Client: The target is a DUF4124 domain-containing protein from Pseudomonadota: MKNLFFVFALCLSVDSWAGVFKCTDATGHTNYQSSPCTVEHKAVQMNTKTGSSVDLNALERQQAAEAELKKQQSAQEQAEHQAKLDAIAKNKQDAKAQSEMTQTLIKQNPMQFSAFAIPPYDPEKLPAQVKPFETRLPDVEKFRRLAAQKALASGECQRIETDELTAKSKPDQLNFLINCSSGKTFLFNEADLAQP

The starting binder is: GFDFPEDLDPEEVFNLLREFLRRLRRRQAGLEEEAEEEEELAQDDPEARRVAEMVDNMSREDEREIFRYAREQERQYFEEFEAQQ

Consultant: Every structure and binding outcome here comes from computation rather than experiment.

Client: On the binder's fourth helix, E74 hydrogen-bonds to the target's S114 and A115 backbone and forms a salt bridge with R159. Could you assess whether E74F makes a better or a worse binder?

Consultant: A far worse one, as predicted, with no reliable pose. A bulky, nonpolar ring probably fits badly among these polar partners. The starting design stays as the template, our running best.

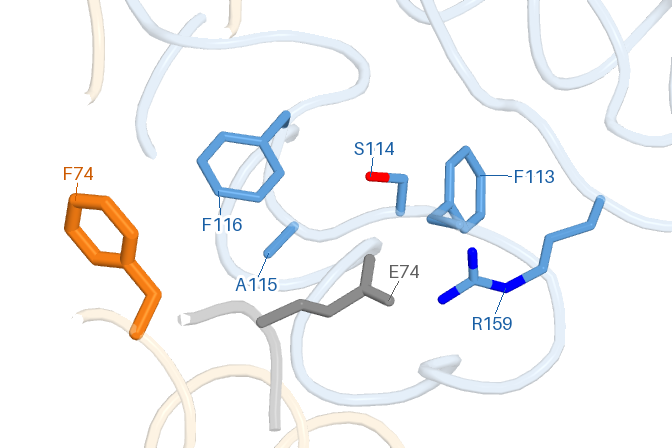
E74F, laid onto the earlier pose near target S114, A115 and R159, with the old side chain gray, the new one orange and target residues blue. These views use one predicted model apiece and draw its polar contacts as dashes; the discussion ignores those that don't recur across predictions.

Client: L17, on the binder's first helix, rests against target F116. How would you describe the impact of L17Y on binding?

Consultant: Negligible, by the prediction, so the template stays. Y17 trades that packing for a hydrogen bond to target E161. Binder R18 gains a salt bridge to target D163 while R22 loses one to E164, so the changes may cancel.

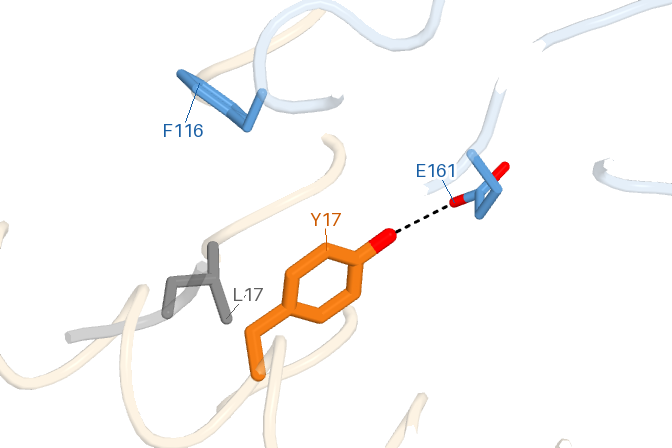
L17Y with target F116 and E161.

Client: Next door, binder R18 leans on target P119. Does R18K strengthen binding?

Consultant: No, predicted binding gets weaker, and the mutant has no trustworthy pose. Lysine keeps the positive charge, and the contacts don't explain the drop.

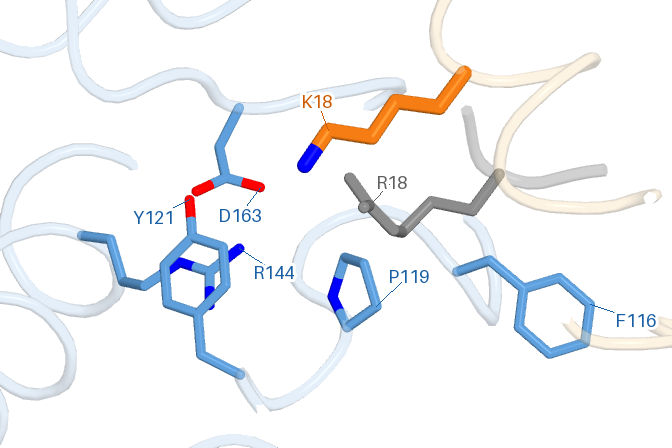
R18K with target F116, P119 and D163.

Client: R26, also on the first helix, forms a salt bridge with target E164. Does R26E help or hurt?

Consultant: It is predicted to hurt badly, leaving the pose uncertain. Reversing the charge likely turns attraction to E164 into repulsion.

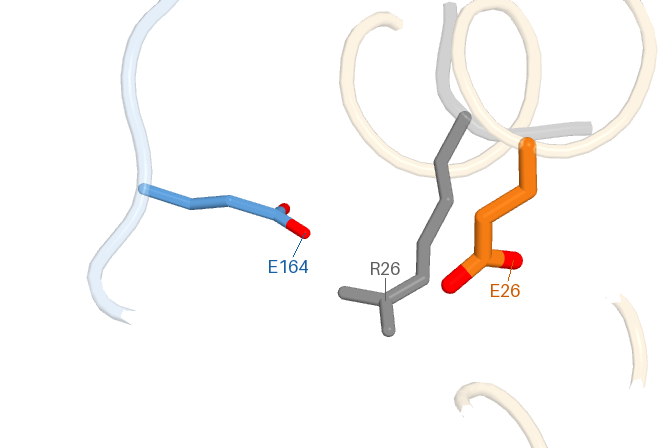
R26E, laid onto the earlier pose beside target E164.

Client: On the fourth helix, Y77 hydrogen-bonds to target Q103 and lies against K107 and A115. How would Y77L change engagement with the target?

Consultant: It greatly weakens modelled engagement, and no dependable pose emerges. Leucine lacks both the hydroxyl and the broad ring, and either loss could matter.

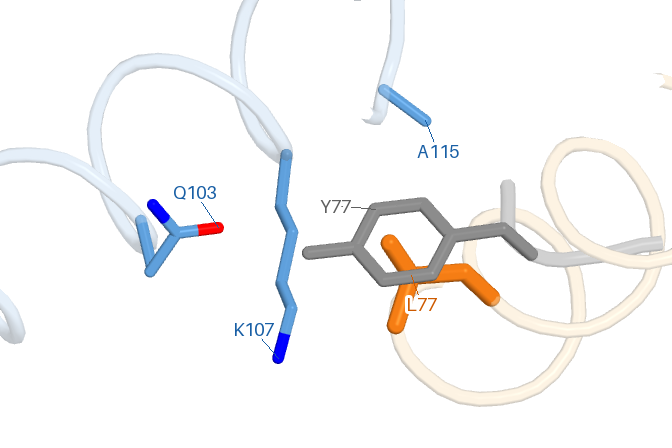
Y77L with target Q103, K107 and A115.

Client: Binder Q73, a turn earlier, touches target F116. Does Q73V sacrifice binding strength?

Consultant: No, predicted strength improves greatly, and this mutant becomes the template. V73 still meets F116, while binder E34 gains a salt bridge to target K168 and binder E38 reaches Q129. A compact hydrophobic group probably suits the aromatic ring better than a polar amide.

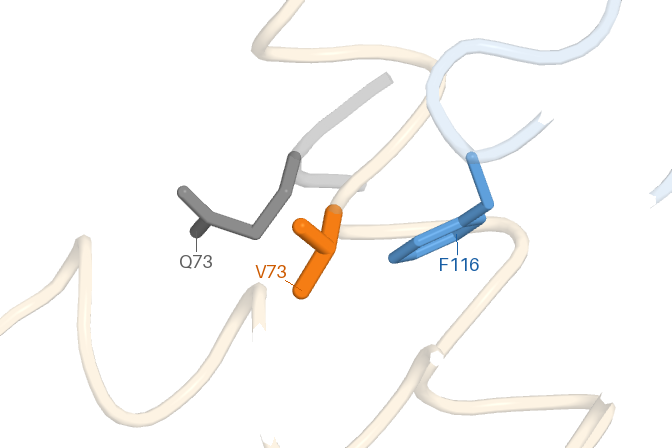
Q73V with target F116.

Client: On the first helix, R25 lies against target E161 and N179, pairing with E161's charge and hydrogen-bonding to the S181 backbone. Does R25Y make a better or a worse binder?

Consultant: A better one in the prediction, so it joins Q73V in the template. Y25 hydrogen-bonds to E161 and covers E161, T162 and N179. Its ring seems to fit this strand surface well enough to outweigh the lost salt bridge.

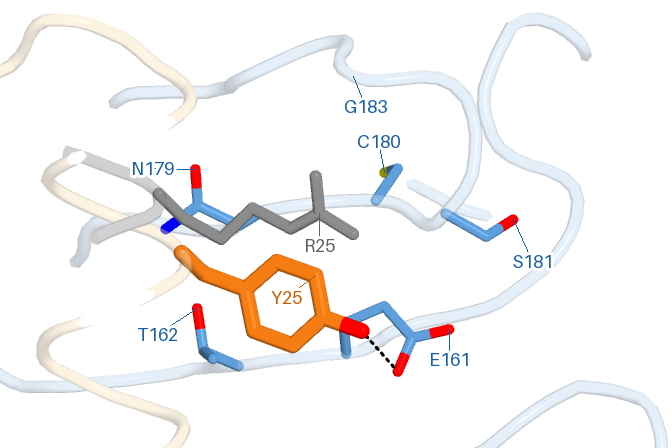
R25Y with target E161, T162, N179 and S181.

Client: Binder L17 still sits against target F116. How would you describe the impact of L17V?

Consultant: Strongly negative, the predictions say. V17 keeps touching F116, though binder E33 loses a salt bridge to target K168. Since tyrosine is tolerated here, valine may be too short, or its branching near the backbone may strain the helix.

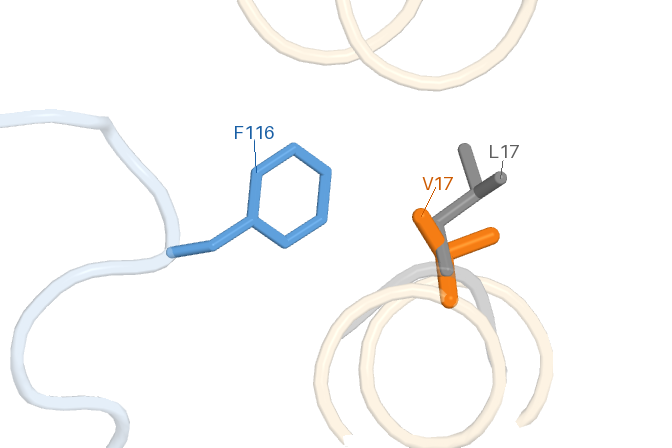
L17V with target F116.

Client: A70, on the fourth helix, also contacts target F116. Does A70M strengthen binding?

Consultant: No, computed binding gets much weaker. M70 still meets F116, but binder Y25 loses its hydrogen bond to target E161, and binder E33 and L41 lose their contacts with K168 and Q129. The longer side chain may nudge the binder out of position.

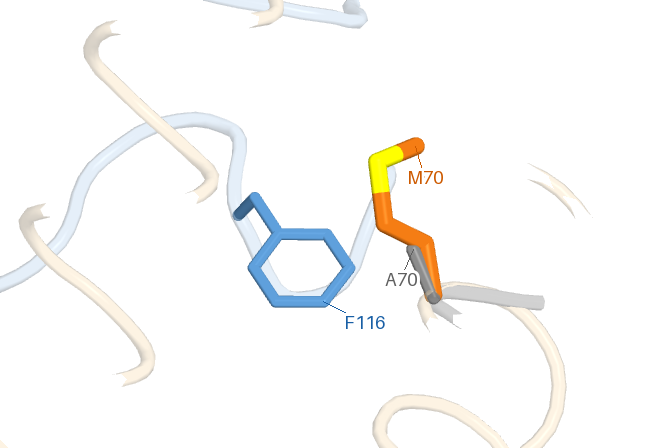
A70M with target F116.

Client: Binder E74 still has its bonds to target S114, A115 and R159. Does E74S help or hurt?

Consultant: Neither, as modelled, so the template keeps glutamate. S74 hydrogen-bonds to the A115 backbone and R159, although binder Y25 loses its bond to target E161. A small polar residue can apparently stand in without a charge.

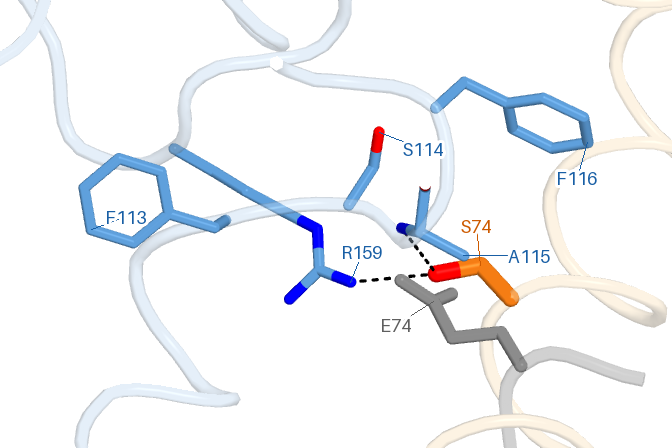
E74S with target S114, A115 and R159.

Client: F78, on the fourth helix, nestles against target I106, P110 and A115. How would F78T change engagement?

Consultant: It weakens predicted engagement. T78 makes no lasting contact with the target, probably because it is too small and polar to cover this hydrophobic patch.

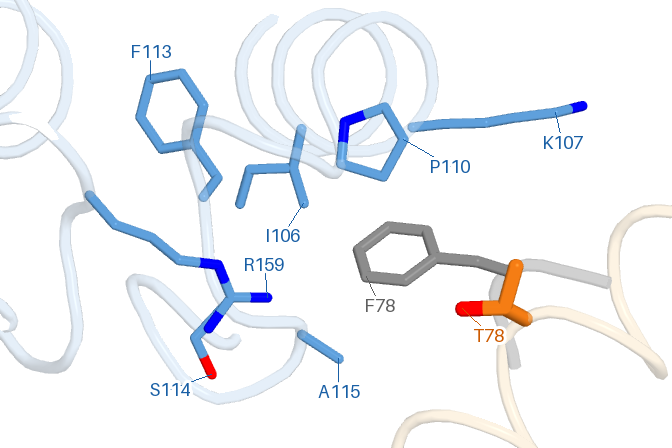
F78T with target I106, P110 and A115.

Client: E33, on the binder's second helix, forms a salt bridge with target K168. Does E33D sacrifice binding strength?

Consultant: No, predicted strength is preserved, and the template is unchanged. The shorter D33 has no persistent target contact, suggesting that this bridge is dispensable and that its loss explains little in other mutants.

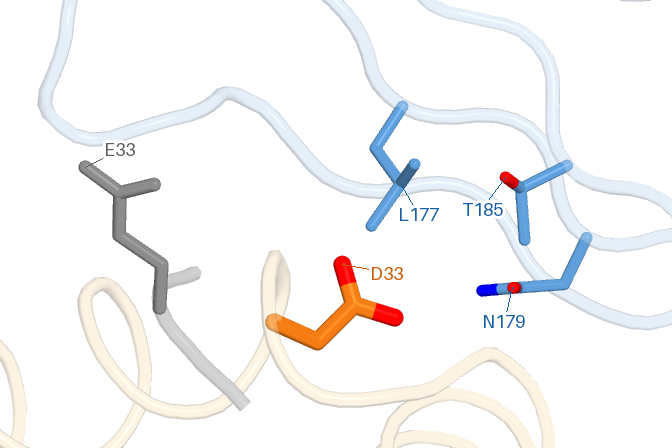
E33D, with the old binder laid onto the new pose, near target L177, N179 and T185.

Client: Binder Y25 hydrogen-bonds to target E161 and also covers T162 and N179. Would Y25D give a better or a worse binder?

Consultant: A much worse one, by the prediction. D25 only grazes T162. It likely lacks the reach of tyrosine or arginine, and it brings negative charge toward E161.

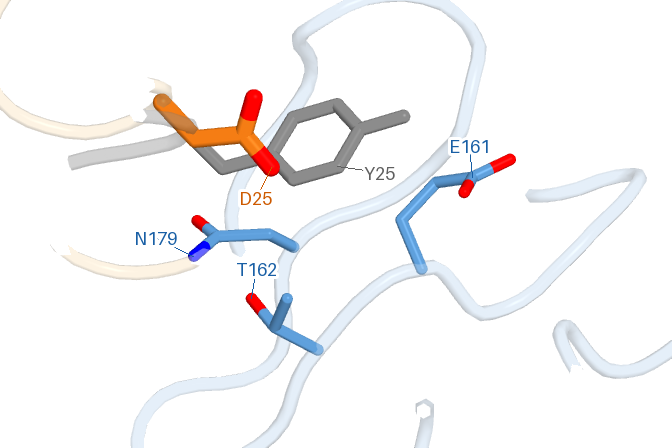
Y25D with target E161, T162 and N179.

Client: F14, on the first helix, presses against target A115 and F116. How would you describe the impact of F14M?

Consultant: Negative, as computed. M14 touches the same residues, while binder E74 loses its packing against target S114. A flexible chain may fit this spot less snugly than a flat ring.

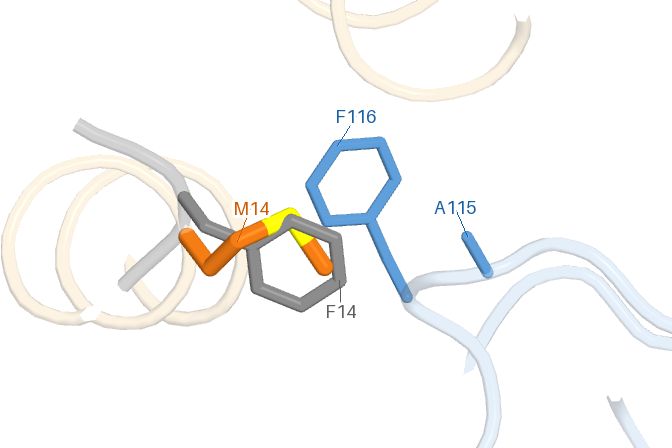
F14M with target A115 and F116.

Client: Back to binder E74 and its target partners S114, A115 and R159. Does E74T strengthen binding?

Consultant: No, predicted binding gets far weaker, with no credible pose. Serine is tolerated, so a hydroxyl alone is evidently not enough. Threonine's extra methyl may crowd the site or disturb the helix.

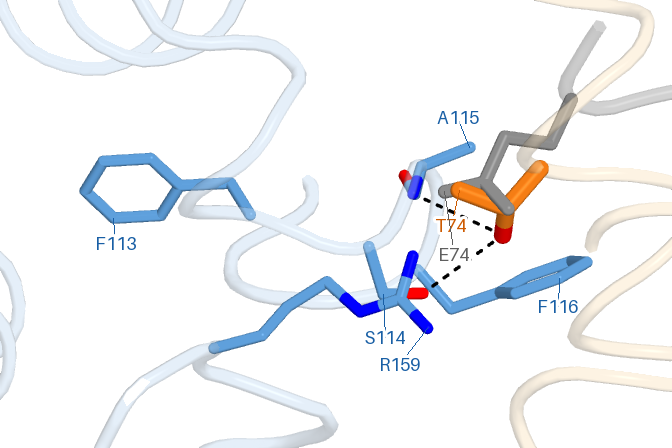
E74T with target S114, A115 and R159.

Client: Binder R18 still rests on target P119. Does R18E help or hurt?

Consultant: Neither, in the predictions, so the template stands. E18 touches both F116 and P119, while binder R22 loses its salt bridge to target E164. Position 18 appears not to need a positive charge.

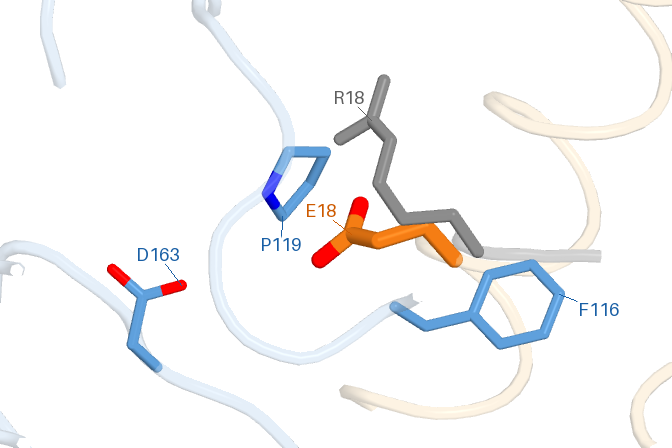
R18E with target F116, P119 and D163.

Client: At that same position beside target P119, how would R18A change engagement?

Consultant: It strengthens modelled engagement, and the edit enters the template. A18 contacts F116 and P119, and binder F81 gains contact with target Q108. A small, helix-friendly residue may sit here more easily than a long charged one, though that doesn't explain why lysine fares worse than arginine or glutamate.

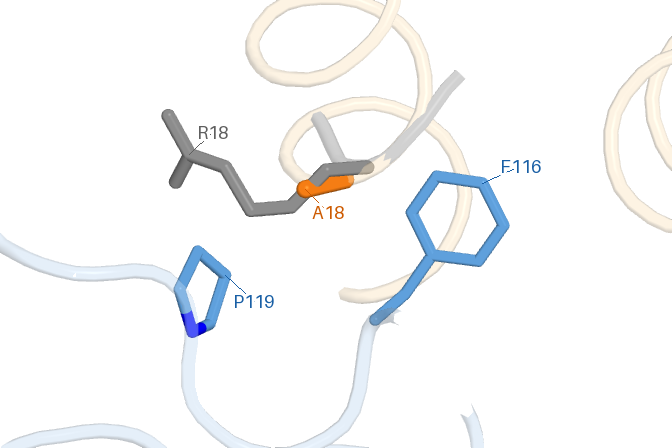
R18A with target F116 and P119.

Client: Which design is best overall?

Consultant: R18A/R25Y/Q73V, which has a confidently modelled interface and is predicted to bind far better than the start: GFDFPEDLDPEEVFNLLAEFLRRLYRRQAGLEEEAEEEEELAQDDPEARRVAEMVDNMSREDEREIFRYAREVERQYFEEFEAQQ

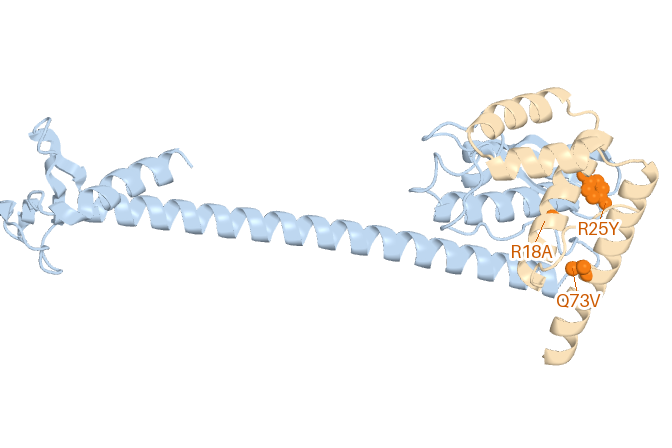
The final complex, with the target pale blue, the binder pale orange and the side chains that differ from the start as orange spheres.

Client: What does this target want from a binder?

Consultant: The predictions favor a close hydrophobic fit around target F116, supplied by binder F14, L17, A18, L21, A70 and V73. Size matters: they prefer a ring at 14, leucine or tyrosine at 17, alanine at 18 and 70, and valine at 73.

Along the fourth helix, they favor aromatic Y77 and F78 against the target's stretch from Q103 to A115, with glutamate or serine at 74 to bond with the A115 backbone and R159. On the first helix, they favor tyrosine at 25 over target E161, T162 and N179, and arginine at 26 facing E164.

They argue against acidic residues at binder positions 25 and 26, replacing the rings at 14, 77 and 78 with the nonaromatic residues tried, valine at 17, lysine at 18, methionine at 70, and phenylalanine or threonine at 74.